# Mutating a nanobody against WcaF

The target was the colanic acid biosynthesis acetyltransferase WcaF.

Target sequence: MLRLFGAKMGPNCHFYPRSKVWAPWNLICADQVTAGDGVEIYNPAPVTLGSHAILSQEAYLCGATHNYDDPAFPLIAYAMNIGAYAWVCARASVAPGANMAEGSVLGLGSVATRSLEAWTVYAGVPAVKVKERRQFPVSSSNPA

Starting nanobody, numbered sequentially along the chain: EVQLVESGGGLVQAGGSLRLSCVASGIGANVNYMAWYRQPPGNERDWVATIVYELTKYADSVKGRFTVSRDNAKNTLYLQMNSLEPEDTATYYCWDINKAIWGQGTLVTVSS

Predicted complex (target, then binder):
Amino acid sequence: MLRLFGAKMGPNCHFYPRSKVWAPWNLICADQVTAGDGVEIYNPAPVTLGSHAILSQEAYLCGATHNYDDPAFPLIAYAMNIGAYAWVCARASVAPGANMAEGSVLGLGSVATRSLEAWTVYAGVPAVKVKERRQFPVSSSNPA
Amino acid sequence: EVQLVESGGGLVQAGGSLRLSCVASGIGANVNYMAWYRQPPGNERDWVATIVYELTKYADSVKGRFTVSRDNAKNTLYLQMNSLEPEDTATYYCWDINKAIWGQGTLVTVSS
Repeated sequence: MLRLFGAKMGPNCHFYPRSKVWAPWNLICADQVTAGDGVEIYNPAPVTLGSHAILSQEAYLCGATHNYDDPAFPLIAYAMNIGAYAWVCARASVAPGANMAEGSVLGLGSVATRSLEAWTVYAGVPAVKVKERRQFPVSSSNPA
Repeated sequence: EVQLVESGGGLVQAGGSLRLSCVASGIGANVNYMAWYRQPPGNERDWVATIVYELTKYADSVKGRFTVSRDNAKNTLYLQMNSLEPEDTATYYCWDINKAIWGQGTLVTVSS
């Protein structure tokens, strides 16, 4: 369905039925990405999701804000990049301008207001570093 | 770790062509899930093109003029830019979707 509306998606991606992508043509997924039920991707600018990225149920990727210091209140859209093996846990949110590096984890219900470092677990509102994550061996090849 | 190095930028007259390269190096490097972005002077980075497997997608502003391609044997991503316009002036960056890393950029200047 998302590919029909212009999303670029590798194999074995699973977007659950209640997930919402506001602009499918701005969604770019590698392979084996999962977006759980109720996930919302607000992507006026491109959102990229790396291999094995997981967005758990009701996670929210917010790709834009407004310039509230301008009386016209214009939209400011930010590209958002979620690296391979990154995990946005259930009901967690990623704010505009924040990115998640490879293997980063944003804990249950947390809000990332700054970019997350690779293989590092963050939690809270605003999210702060909690601990390191064990790095996985990752595939360097792409199945045909 | 993986590094991305862009090259091929320079000064070109409007209507001209350039080919940019992005070489991926390091353990685990590949160019299977890649994108090109550009940052015009004084502006944010704008998405230009993406390649995922054999699938390509282009921003409307470059569609029909730019072509993304790759050479897996050389771990190299290319951006062929034709019919260049002054509005294409920017620093061009390659982006590895899986590693969430940027290259250092290569400057393209298109003069009238």

The structures and binding effects described here, however plausible, were computed and not measured.

## Round 1: Lys57 to Arg and Asn98 to Gly

The starting nanobody was the first template. Its Lys57, in CDR2, grazed the target's Gly6, Lys8 and Trp25. Asn98, in CDR3, packed on the target's Ala84 and hydrogen-bonded to the backbone there and at Ser51.

With both mutations, predicted affinity was much lower, and no reliable binding pose emerged. Arginine preserved the positive charge while glycine removed a hydrogen-bonding side chain, but their effects could not be separated.

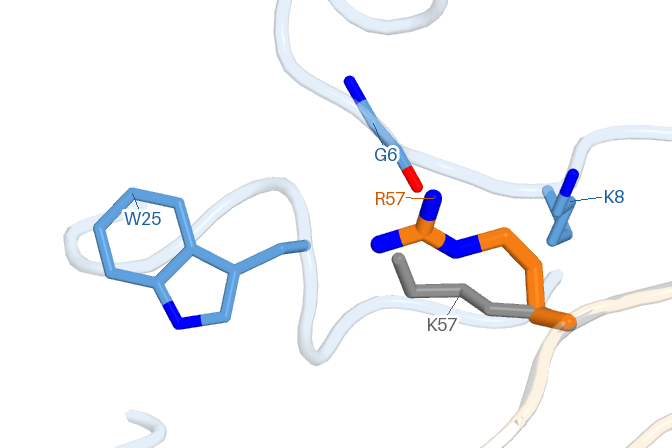
Lys57 to Arg near the target's Gly6, Lys8 and Trp25, with the old side chain gray, the new one orange and target residues blue. The close-ups each come from a single predicted structure, whose polar contacts are dashed; some don't hold up in repeat predictions, and the text doesn't count them.

## Round 2: Gly28 to Glu

Gly28, in the nanobody's CDR1, had no consistent contact with the target. Glutamate there lowered predicted affinity and left the pose uncertain. The contacts offered no explanation, although glycine can adopt backbone angles that other residues resist.

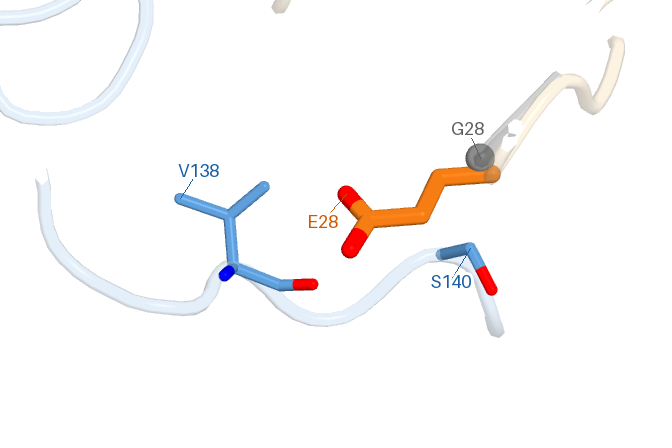
Gly28 to Glu, shown with the target's Val138 and Ser140.

## Round 3: Lys99 to Phe

The nanobody's Lys99, in CDR3, lay against the target's Glu102 and formed a salt bridge with it. Predicted affinity fell sharply with phenylalanine, and the complex could not be modelled with confidence. Trading a complementary charge for a hydrophobic ring was the likely cause.

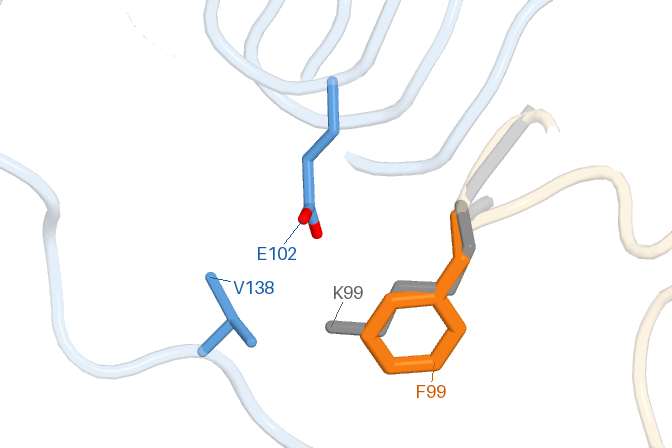
Lys99 to Phe, with the target's Glu102 and Val138.

## Round 4: Trp95 to Ser and Asn98 to Ser

In CDR3, Trp95 rested on the target's Asn81, while Asn98 bonded to the target backbone at Ser51 and Ala84. The double mutant had lower predicted affinity and no dependable pose. Serine offered neither the ring's broad surface nor the amide's reach, and either loss could have mattered.

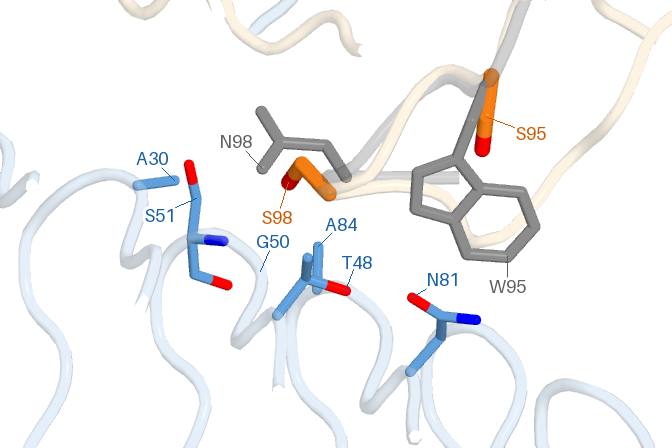
Trp95 to Ser and Asn98 to Ser, with target residues including Ser51, Asn81 and Ala84.

## Round 5: Gly28 to Leu

The nanobody's Gly28, which lacked a steady partner on the target, became leucine. Predicted affinity was lower, with no convincing pose. Since a charged and a hydrophobic side chain had both cost something, CDR1 probably depended on glycine's small size or flexibility.

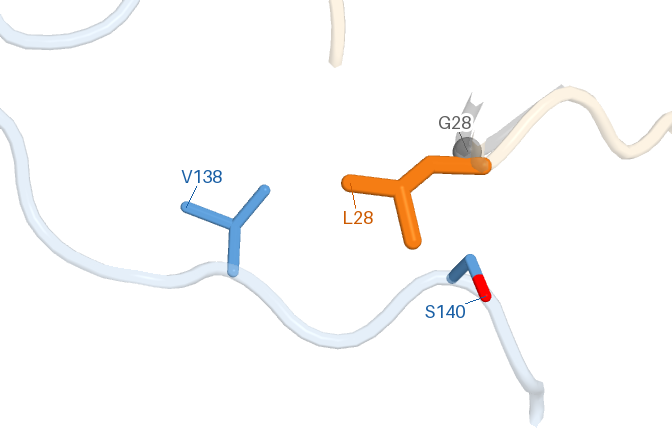
Gly28 to Leu, shown with the target's Val138 and Ser140.

## Round 6: Lys57 to Met

The nanobody's Lys57, only brushing the target's Gly6, Lys8 and Trp25, was replaced by methionine. Predicted affinity was higher, and this variant became the template.

Met57 packed against the target's Asn26, Leu27, Ile28 and Pro46. A flexible, uncharged side chain probably suited this largely nonpolar patch, and removing the charge may also have eased repulsion from the target's Lys8.

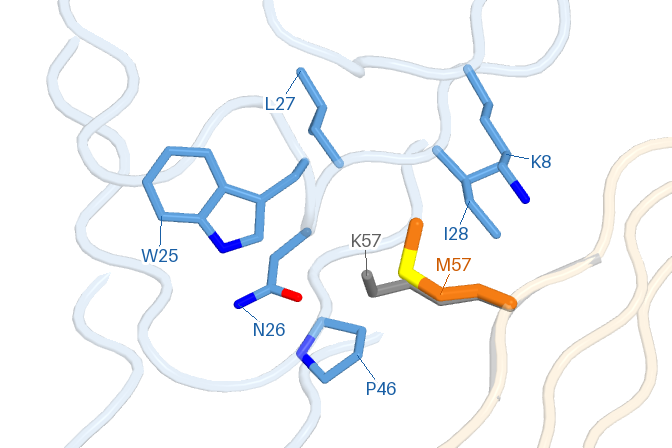
Lys57 to Met among the target's Lys8, Trp25, Asn26, Leu27, Ile28 and Pro46.

## Round 7: Ile97 to Thr and Asn98 to Trp

In the new template, Ile97 of CDR3 touched the target's Asn81. Asn98 now hydrogen-bonded to the backbone of the target's Ala84 and lay against its Glu102, with which it shared a backbone-to-backbone bond.

The pair gave much lower predicted affinity and no trustworthy pose. Tryptophan may have been too bulky, or threonine too polar; the round did not distinguish them.

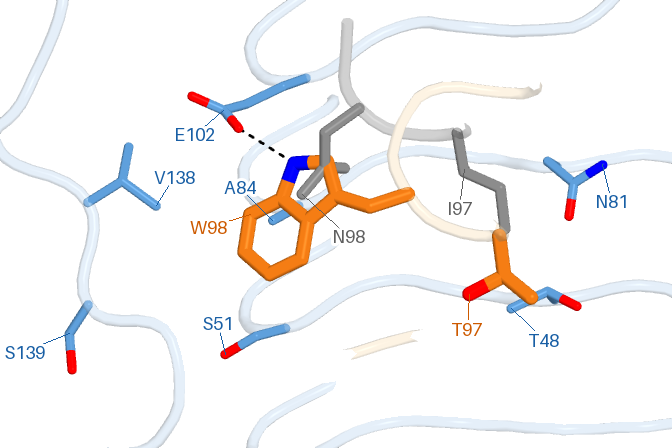
Ile97 to Thr and Asn98 to Trp, with target residues including Asn81, Ala84 and Glu102.

## Round 8: Ile97 to Val

The nanobody's Ile97, packed on the target's Asn81, was shortened by one carbon. This raised predicted affinity, so Val97 joined Met57 in the template.

Valine kept the Asn81 contact, and the differences appeared elsewhere. The nanobody's Tyr33 left the target's Ala30 and Ser51, packed on Thr48, and hydrogen-bonded to the backbone of Thr48 and Ile82. The nanobody's Val52 lost contact with the target's Ile28. The smaller side chain may have let the binder settle differently.

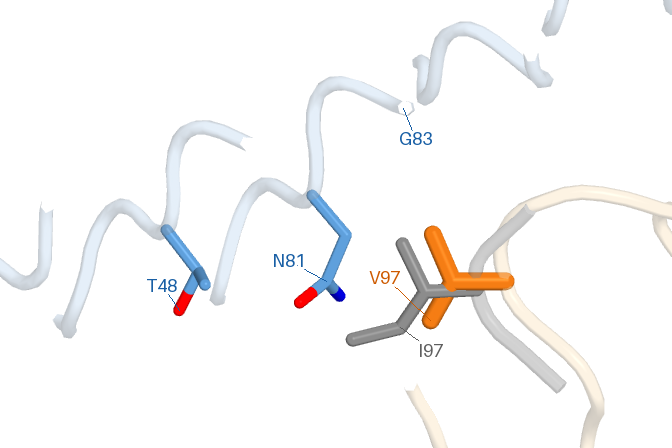
Ile97 to Val beside the target's Thr48, Asn81 and Gly83.

## Round 9: Ala100 to Gln

Ala100, in the nanobody's CDR3, made only glancing contact with the target's Ala101. With glutamine, predicted affinity was far lower.

Gln100 nevertheless packed on the target's Asn99 and Ala101 and hydrogen-bonded to its Met100 backbone. Meanwhile the nanobody's Tyr33 lost its Thr48 and Ile82 contacts and returned to the target's Ala30, while its Val52 and Met57 regained packing. The longer side chain may have shifted the binder, and added contacts did not guarantee a better fit.

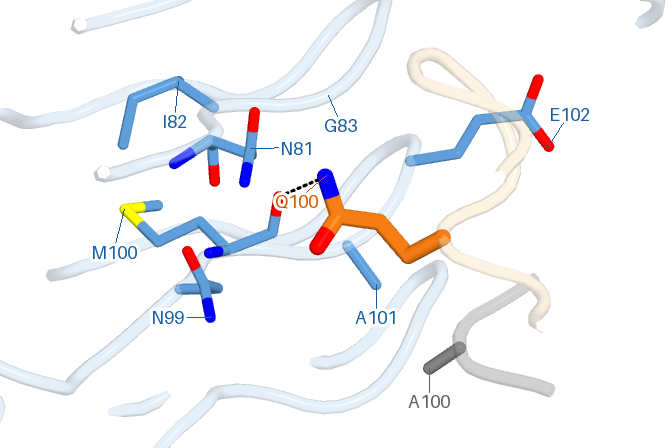
Ala100 to Gln, with target residues including Asn99, Met100 and Ala101.

## Round 10: Tyr33 to Thr and Trp95 to Tyr

Tyr33, in CDR1, lay on the target's Thr48, Gly50, Ile82 and Gly83, making two hydrogen bonds to the target backbone. Trp95, in CDR3, packed on the target's Asn81 and Asn99. Together the mutations gave higher predicted affinity, and both entered the template.

Thr33 scarcely reached the target's Thr48, and Tyr95 retained only Asn81. In CDR2, however, Thr50 and Val52 moved from the target's Thr48 onto Ile28, and Met57 regained the target's Leu27. Reduced bulk perhaps let CDR2 sit better on that hydrophobic strand, though neither mutation could be credited alone.

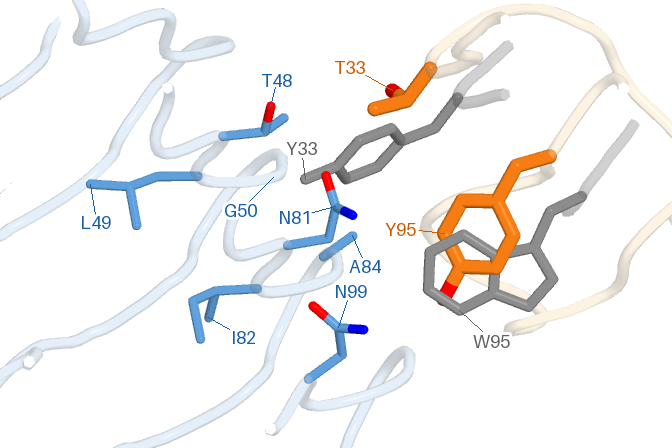
Tyr33 to Thr and Trp95 to Tyr, with target residues including Thr48, Asn81, Ile82 and Asn99.

## Round 11: Thr56 to Trp and Asn98 to Ile

The backbone of Thr56, in CDR2, hydrogen-bonded to the target's Lys8, and the nanobody's Asn98 still engaged the target's Ala84 and Glu102. Predicted affinity dropped steeply, and no pose was well supported. Isoleucine lacked the polar amide and tryptophan added considerable bulk, so either could have been responsible.

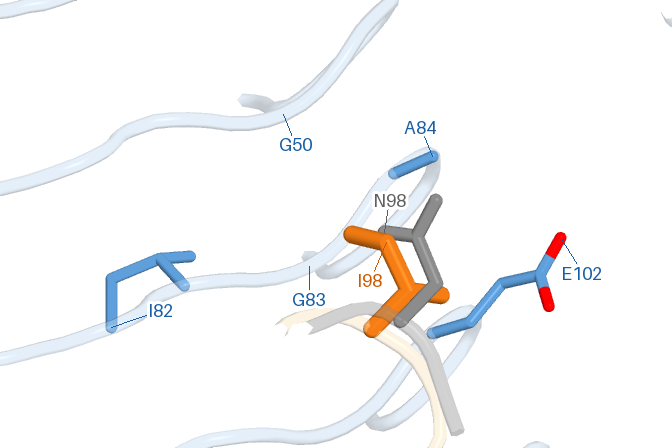
Asn98 to Ile, with target residues including Gly83, Ala84 and Glu102.

## Round 12: Tyr53 to Asp

Tyr53, in CDR2, packed on the target's Ala30, Asn142 and Pro143. Aspartate left predicted affinity about the same, and the template kept tyrosine.

Asp53 gave up that packing and brought a negative charge near the target's Asp31. The contacts did not explain this tolerance, but it suggested that the ring contributed little.

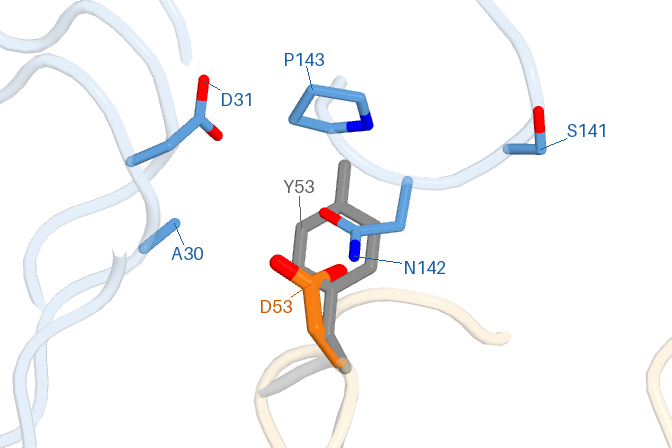
Tyr53 to Asp near the target's Ala30, Asp31, Asn142 and Pro143.

## Round 13: Leu55 to Ile

Leu55, in CDR2, nestled against the target's Lys8, Met9 and Ile28. Its isomer had lower predicted affinity. Ile55 still touched Lys8 and Ile28 but missed Met9, probably because branching nearer the backbone filled the site less well.

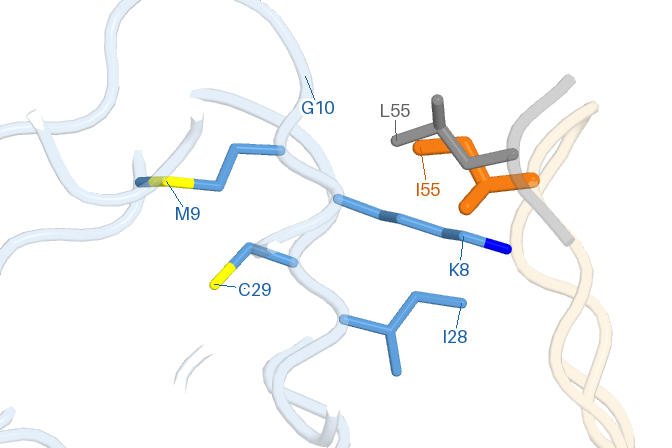
Leu55 to Ile, with target residues including Lys8, Met9 and Ile28.

## Round 14: Thr50 to Ser

Thr50, in CDR2, leaned on the target's Ile28. Removing its methyl group made little difference to predicted affinity, and the template was unchanged. Ser50 only skimmed the target's Ile28 and Thr48, so the lost packing was apparently minor.

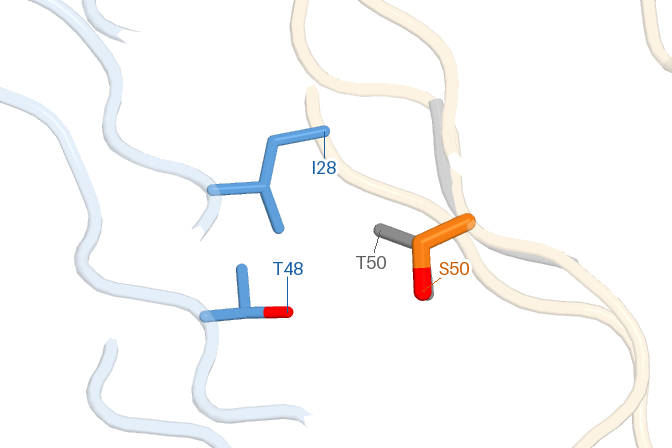
Thr50 to Ser, with the target's Ile28 and Thr48.

## Round 15: Val97 to Phe

The nanobody's Val97 sat against the target's Asn81. Phenylalanine brought a large fall in predicted affinity.

The ring reached the target's Thr48 as well as Asn81, but the nanobody's Lys99 lost its salt bridge to Glu102, and its Tyr53 left the target's Ala30. The extra bulk likely disturbed the surrounding interface.

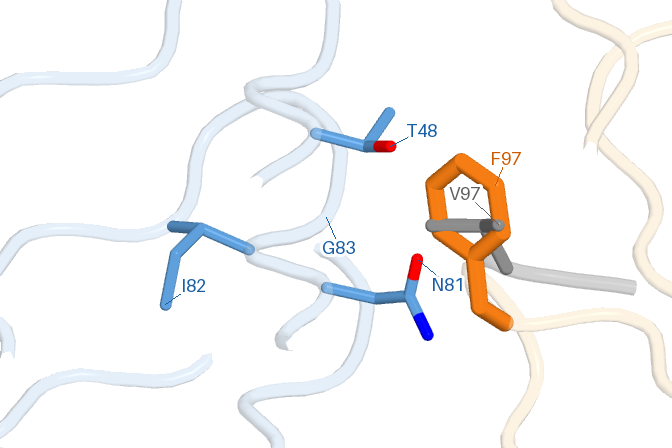
Val97 to Phe beside the target's Thr48, Asn81, Ile82 and Gly83.

## Round 16: Thr50 to Leu

The nanobody's Thr50, in contact with the target's Ile28, became leucine. Predicted affinity was much lower, and the binder found no reliable placement. Serine had been tolerated, so the position seemed to need a small side chain, perhaps also a hydroxyl group.

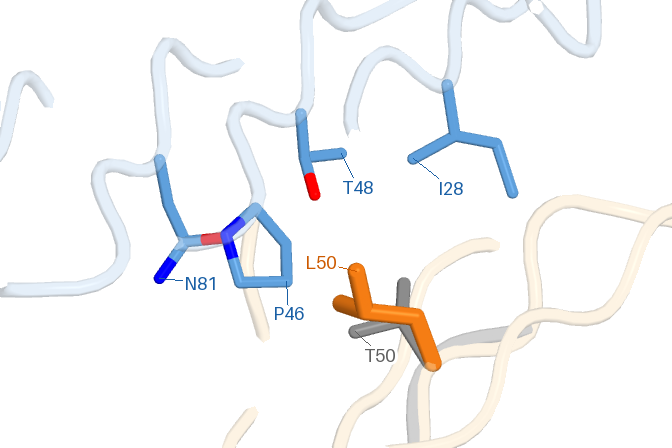
Thr50 to Leu, with the target's Ile28, Pro46, Thr48 and Asn81.

## Round 17: Asn98 to Val

The nanobody's Asn98, hydrogen-bonded to the target's Ala84 and Glu102, was mutated alone. Valine sharply lowered predicted affinity and left no credible pose.

It could not reproduce the amide's hydrogen bonding, and its branching may have strained the loop. The result suggested that losing Asn98 had also contributed to the declines in the earlier double mutants.

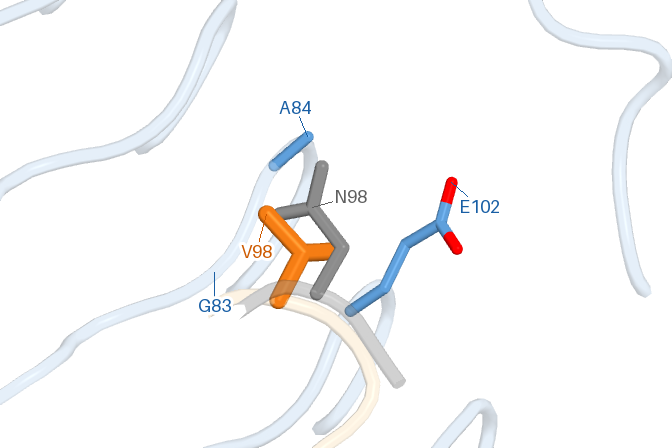
Asn98 to Val, with the target's Gly83, Ala84 and Glu102.

## Round 18: Val97 to Leu

Leucine replaced the nanobody's Val97 against the target's Asn81. Predicted affinity was far below the template's.

Like phenylalanine, Leu97 touched the target's Thr48 and Asn81, while the nanobody's Tyr95 lost its own Asn81 contact. With isoleucine also behind valine, the site appeared to favor a compact side chain branched near the backbone.

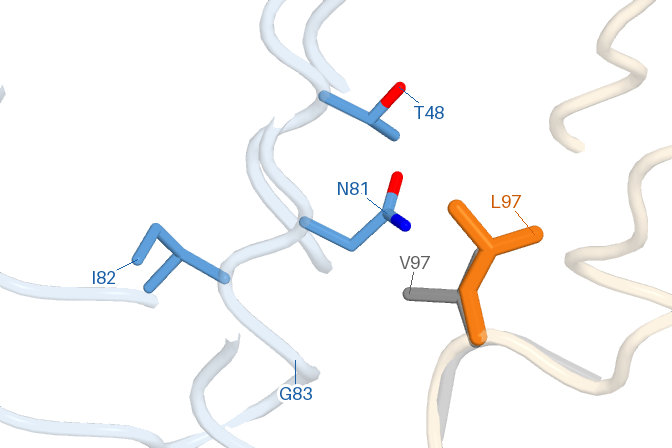
Val97 to Leu beside the target's Thr48, Asn81, Ile82 and Gly83.

## The final design

The best design was the template from round 10, carrying Tyr33 to Thr, Lys57 to Met, Trp95 to Tyr and Ile97 to Val. Its interface was modelled with confidence, and its predicted affinity was much higher than the starting nanobody's.

Final sequence: EVQLVESGGGLVQAGGSLRLSCVASGIGANVNTMAWYRQPPGNERDWVATIVYELTMYADSVKGRFTVSRDNAKNTLYLQMNSLEPEDTATYYCYDVNKAIWGQGTLVTVSS

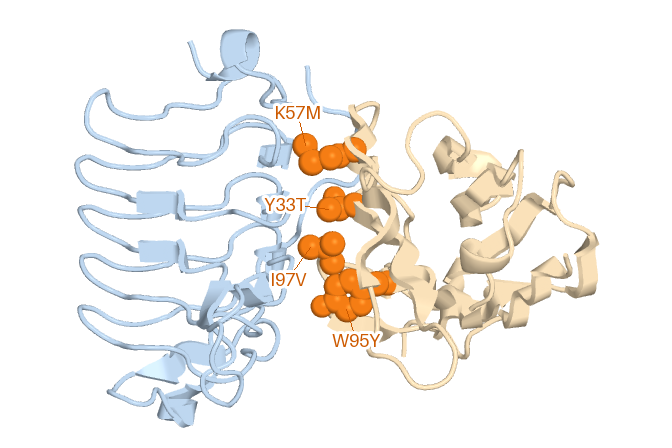
The final complex, with the target pale blue, the nanobody pale orange and the mutated side chains as orange spheres.

## What WcaF wants from a binder

The predictions favored nonpolar CDR2 side chains around the target's Ile28: methionine at 57 and leucine at 55, supported by Val52 and a small threonine or serine at 50. Position 53 tolerated losing its ring.

Around the target's Asn81, they favored compact valine at binder position 97 and, as a pair, threonine at 33 and tyrosine at 95. In the framework, Tyr37 hydrogen-bonded to Asn81 and Trp47 covered the target's Pro46 and Ala79, though neither was varied. At the target's Ala84 and Glu102, the predictions favored keeping the nanobody's Asn98 for hydrogen bonding and Lys99 for its salt bridge.

They weighed against replacing the binder's Gly28, Asn98 or Lys99, and against larger side chains at 50, 97 or 100, even when these reached more of the target.